Client: The target is an anti-sigma factor antagonist from Solirubrobacterales.

Target sequence: MSLPPHEPPPFSLEQRRAQDGSRVVTVRGEIDLATAPEVQQALGARQDGETALVLDLLGTSFLDSSGIRVLVEAHRHGAAQGVPFRVAGSRPVRELLETTGVAAHLELVDAPPA

Starting nanobody, numbered sequentially: QVQLVETGGGLVQAGGSLRLSCVASGGTSSIFFMGWFRQAPGKERDFVAGIIIRIDLIYYQDSVKGRFTISRDNAKNTVYLQMNSLKPEDTAVYYCKAVAYSVNYPGGYEEVWGRGTLVTVSS

Backbone model:
Amino acid sequence: MSLPPHEPPPFSLEQRRAQDGSRVVTVRGEIDLATAPEVQQALGARQDGETALVLDLLGTSFLDSSGIRVLVEAHRHGAAQGVPFRVAGSRPVRELLETTGVAAHLELVDAPPA
Amino acid sequence: QVQLVETGGGLVQAGGSLRLSCVASGGTSSIFFMGWFRQAPGKERDFVAGIIIRIDLIYYQDSVKGRFTISRDNAKNTVYLQMNSLKPEDTAVYYCKAVAYSVNYPGGYEEVWGRGTLVTVSS
């Protein structure tokens, strides 16, 4: 018996500093053309002393092409700046990144740091 | 229904070149990714190169960077893989893949694979 599709939660974005010095950006809802610029801006707003950047997408059910670009550009930026970039992906996000081959170019983690 | 047809495989000596083509037909308007994967004997199918359509984001497996080039002909729904400086370890069946947004499940994706084309690189 199939269940009706869940409505995605409203888009929201939060930031925090983890104990290991990582900056964690948490996104809920969907990343698409309308929301991708806010995510990109948050990832690009560097904080002094951050040791890594983690994008927490455990609450994100959908990425479109705009979302994929945000991930790839954040990866490239982190590599250029010497700051590791990691992604915690929900199951749908991980499946998208795998089916498109993007996962091979990202550091995927199970969860953001505490 | 989207269909993918690969051409251009064959036997080539190490150091040589081949150009693969993949033509997409059917309902292609929802395709957002096209790319190439390969499967060597006894191995899993591995990513080679891909393009995210509309934003023209192109990316490659590290072992093929600088040797392979993916391109797309927007007018023909065709993706190419130019393979230069081929090595015996490039020997594999090369598969074209397309990924489209699902018409049945908002937020879902559907994959389509081609039949594959064999590339053999001899020493």

Consultant: Every structure and binding outcome here is a computed prediction, not a measurement.

Client: The first mutant combines the binder changes I55->V, K97->V and Y109->W. On the target, I55 touches S65 and R69, K97 hydrogen-bonds to T99, and Y109 touches L96 and bonds to L63's backbone. What happens?

Consultant: Predicted affinity falls, so the starting design stays. W109 lies against target F62, P92 and L96, but the bonds to L63 and T99 disappear, as does position 55's backbone bond to R69. Those losses may explain it, though no single change can be blamed.

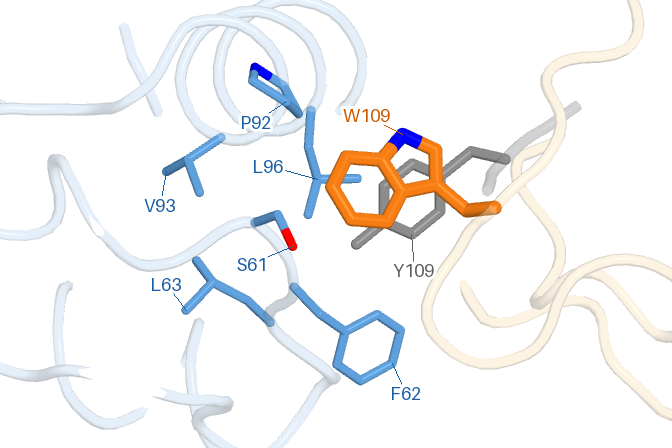
Y109->W near target F62, L63, P92 and L96, with the old side chain gray, the new one orange and the target's residues blue. These views use one predicted model apiece and draw its polar contacts as dashes; the text counts only contacts that most of the models share.

Client: What about N104->R in CDR3, where N104 has no lasting target contact?

Consultant: The prediction hardly moves, and the change is dropped. Arginine finds no steady partner either.

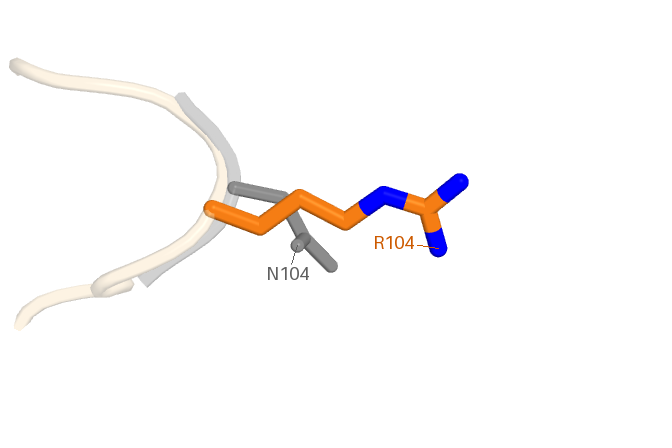
N104->R, with no target residue near enough to draw.

Client: And Y59->V in CDR2? Y59 bonds to the target's T100 backbone and touches V102.

Consultant: The predicted effect is neutral, so tyrosine stays. Valine gives up that bond and meets target G101 and H105. New contacts from binder F47 and Y101 may offset losses here and elsewhere.

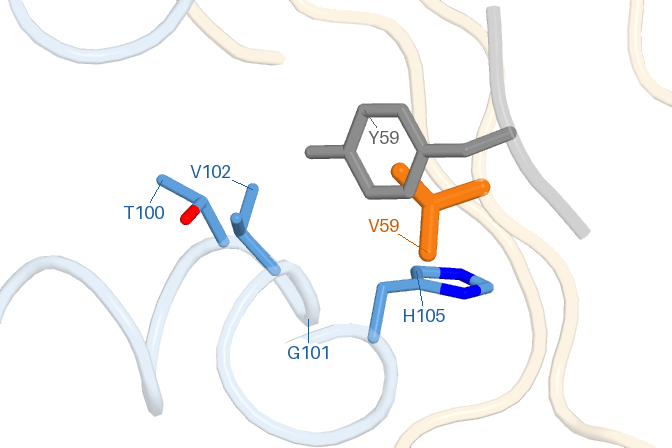
Y59->V beside target T100, G101, V102 and H105.

Client: Binder L57 rests against target V72. What does L57->N do?

Consultant: This mutant is far less likely to bind, by the model, and is discarded. It has no reliable pose to inspect, but a polar amide probably suits this hydrophobic surface poorly.

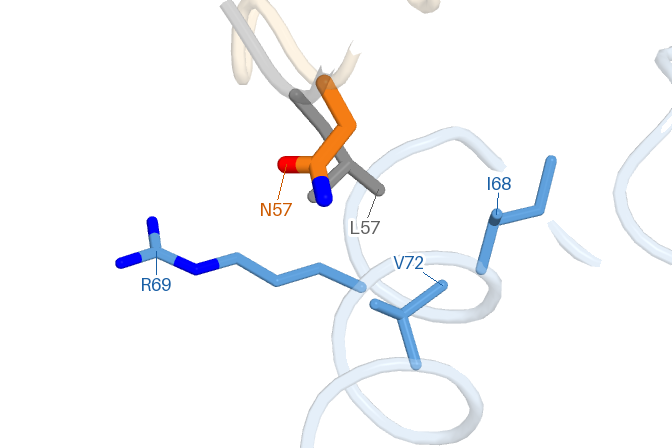
L57->N with target I68, R69 and V72.

Client: How does G107->R fare? That CDR3 glycine only grazes target F62.

Consultant: Predicted affinity rises, and this becomes the working design. Arginine lies against F62 and forms a salt bridge with target E30. Its long, charged side chain plausibly reaches partners that glycine cannot.

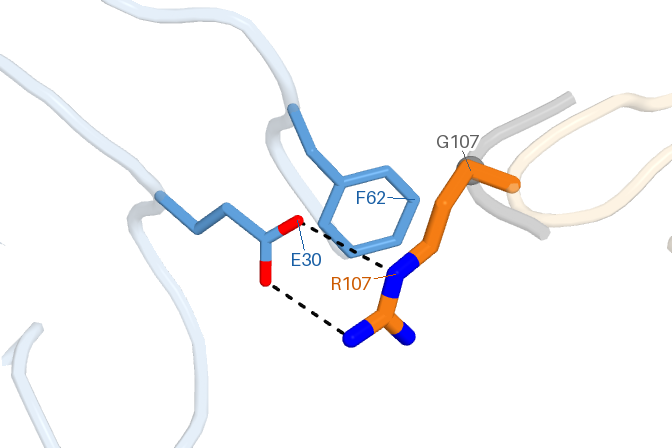
G107->R beside target E30 and F62.

Client: What about I52->F in CDR2, where isoleucine touches target S65, I68 and T100?

Consultant: Predicted affinity holds level, so I52 stays. The ring trades S65 for V102, while binder F32 loses T100, apparently an even exchange.

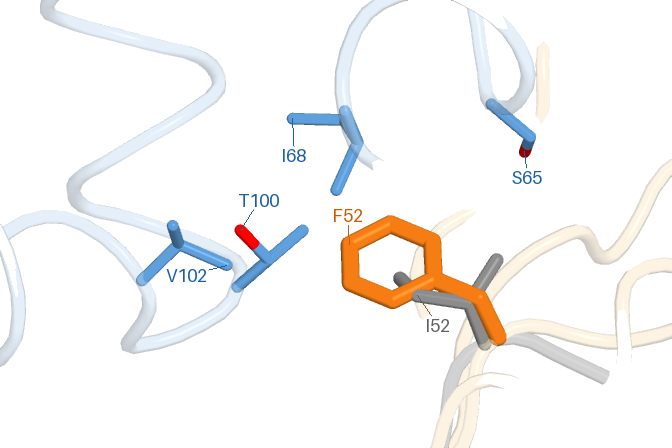
I52->F among target S65, I68, T100 and V102.

Client: In CDR1, F32 sits against target L96 and T100. What comes of F32->I?

Consultant: The predicted effect is negative, and F32 remains. Isoleucine leaves T100 and only brushes L96, so its shorter, branched shape may reach poorly.

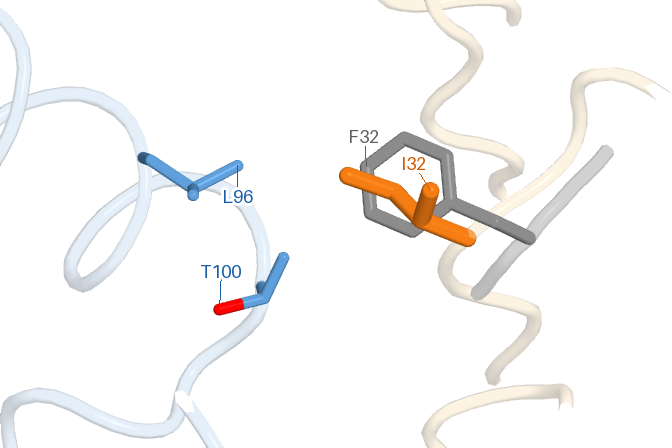
F32->I near target L96 and T100.

Client: Its neighbor F33 also touches target T100. And F33->L?

Consultant: By the model, that mutant is less likely to bind, so it is set aside. Leucine still touches T100, but binder F47 loses target H105, and binder I58 loses its backbone bond to R76. The flat ring may help seat the surrounding interface.

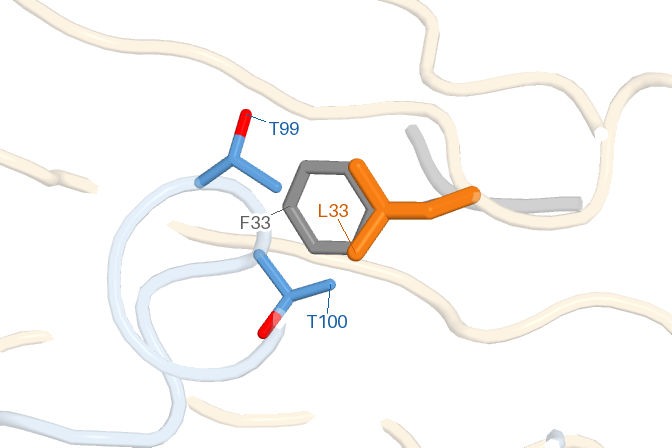
F33->L beside target T99 and T100.

Client: What does F32->Y do to that residue's contacts with target L96 and T100?

Consultant: Predicted affinity drops, and the working design stands. Tyrosine keeps only L96. Perhaps its hydroxyl is awkward in this largely nonpolar spot.

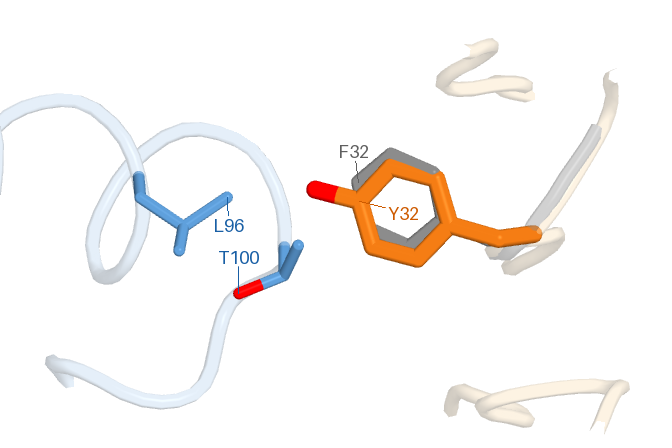
F32->Y near target L96 and T100.

Client: And I55->V alone? I55 touches target S65 and R69, with a backbone bond to R69.

Consultant: The predicted effect is positive, and V55 joins the working design. Valine keeps the same contacts, so they don't explain the gain. The first mutant evidently concealed a change that can help.

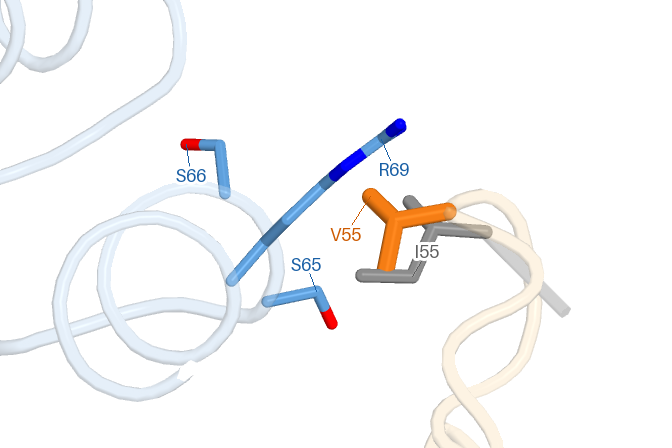
I55->V with target S65, S66 and R69.

Client: Suppose F32->L, I52->F and L57->W come together. On the target, F32 now touches L96, I52 touches S65, I68 and T100, and L57 touches V72.

Consultant: This mutant is more likely to bind, by the model, and all these changes carry forward. The pose shifts. L32 meets S65 and L96, F52 meets I68, T100 and V102, and W57 spreads across I68, L71, V72, V102 and L106. Broader hydrophobic burial is a plausible reason, but this mutant cannot apportion the credit.

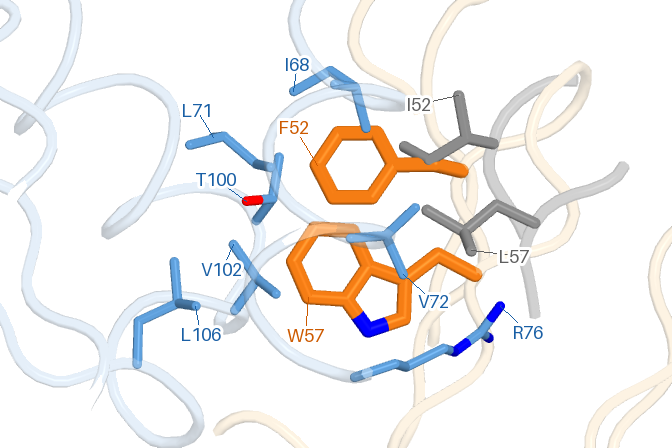
L57->W and I52->F among target I68, L71, V72, R76, T100, V102 and L106.

Client: Binder R54 now bonds through its backbone to target R69. How about R54->N?

Consultant: There is no clear predicted difference, so R54 stays. The bond survives, as expected for one that needs no particular side chain. Binder D56 gains a salt bridge to target R76 without evident benefit.

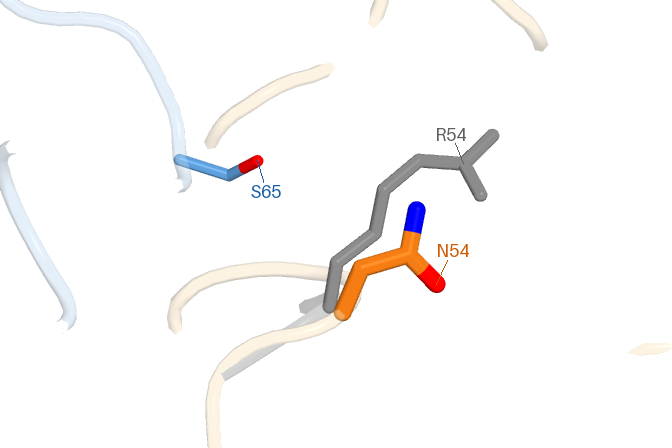
R54->N near target S65.

Client: What about R107->L, G108->M and E111->T in CDR3? R107 now touches target P8 and F62, G108 skims F62, and E111 hydrogen-bonds to T99.

Consultant: Predicted affinity is essentially unchanged, and none is kept. L107 holds the same contacts, M108 still only skims F62, and T111 lets go of T99. With the E30 salt bridge already absent in this pose, position 107 may need bulk more than charge.

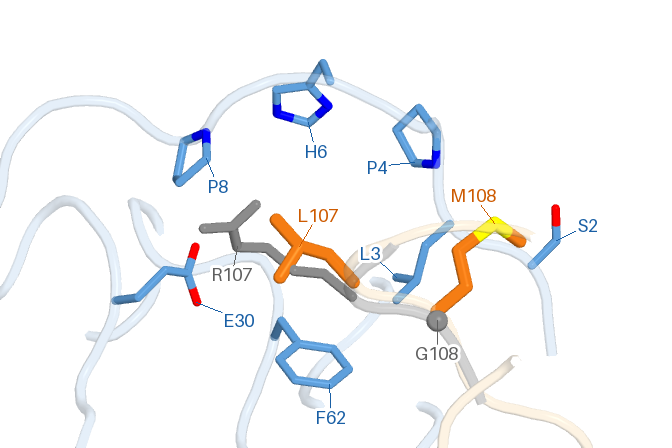
R107->L and G108->M near target P8, E30 and F62.

Client: And Y59->F, K97->R and P106->M? Y59 bonds to target T100's backbone and touches G101, V102 and H105. K97 bonds to T99's side chain and backbone, while P106 has no steady partner.

Consultant: Predicted affinity falls sharply, so the working design stands. F59 and R97 lose their predecessors' hydrogen bonds, binder E111 loses its own to T99, and M106 touches target H6. Stripping these polar contacts together may be the cause. Y59->V was tolerated earlier, so the missing hydroxyl alone is a doubtful explanation.

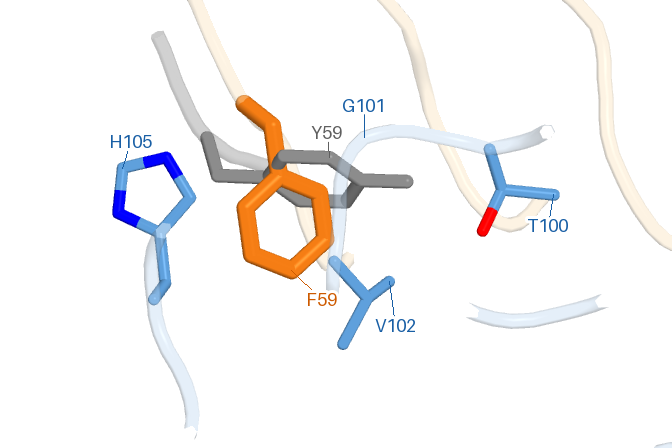
Y59->F beside target T100, G101, V102 and H105.

Client: What does F33->H do, where phenylalanine rests on target T100?

Consultant: It is about as likely to bind, by the model, and F33 stays. Histidine keeps the contact and adds a bond to T100's backbone. Taken with F33->L, this suggests that a flat ring is what counts.

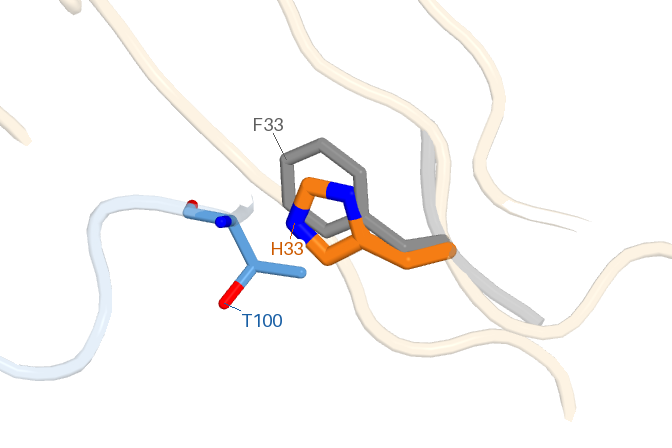
F33->H against target T100.

Client: And W57->L? The tryptophan covers target I68, L71, V72, V102 and L106.

Consultant: The predicted effect is strongly negative, so W57 stays. Leucine reaches only I68 and V72, and binder L32 and F47 lose contacts too. This isolates tryptophan's value alongside L32 and F52, probably as an anchor for the shifted pose.

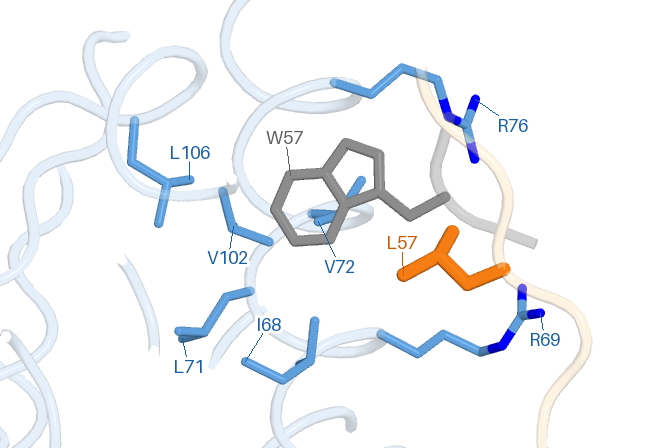
W57->L among target I68, L71, V72, V102 and L106.

Client: Which design is best overall?

Consultant: The working design with F32->L, I52->F, I55->V, L57->W and G107->R. Its modelled interface is confident, and its predicted affinity is far above the starting design's.

Final sequence: QVQLVETGGGLVQAGGSLRLSCVASGGTSSILFMGWFRQAPGKERDFVAGIFIRVDWIYYQDSVKGRFTISRDNAKNTVYLQMNSLKPEDTAVYYCKAVAYSVNYPRGYEEVWGRGTLVTVSS

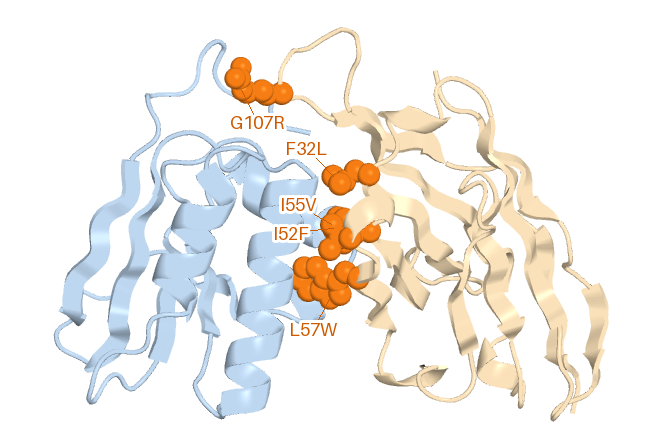
The whole final complex, with the target pale blue, the binder pale orange and side chains that differ from the start as orange spheres.

Client: So what does this target want from a binder?

Consultant: The predictions favor covering its hydrophobic patch of I68, L71, V72, V102 and L106 with tryptophan at binder position 57, with F52 alongside and the compact V55 by target S65 and R69. They favor a flat ring at 33 against T100, and a sizeable side chain at 107 against F62. Leucine at 32 fits near L96, though it appears only in combination.

Around that core, the best design hydrogen-bonds to target T99 through K97 and E111, to T100 through Y59, and to L63 through Y109. The bonds from 59 and 111 look individually dispensable, whereas both mutants that replace K97, along with other residues, fare worse.

The predictions argue against asparagine at 57, a return to leucine there, leucine at 33, isoleucine or tyrosine at 32, and shedding the hydrogen bonds around T99 and T100 together.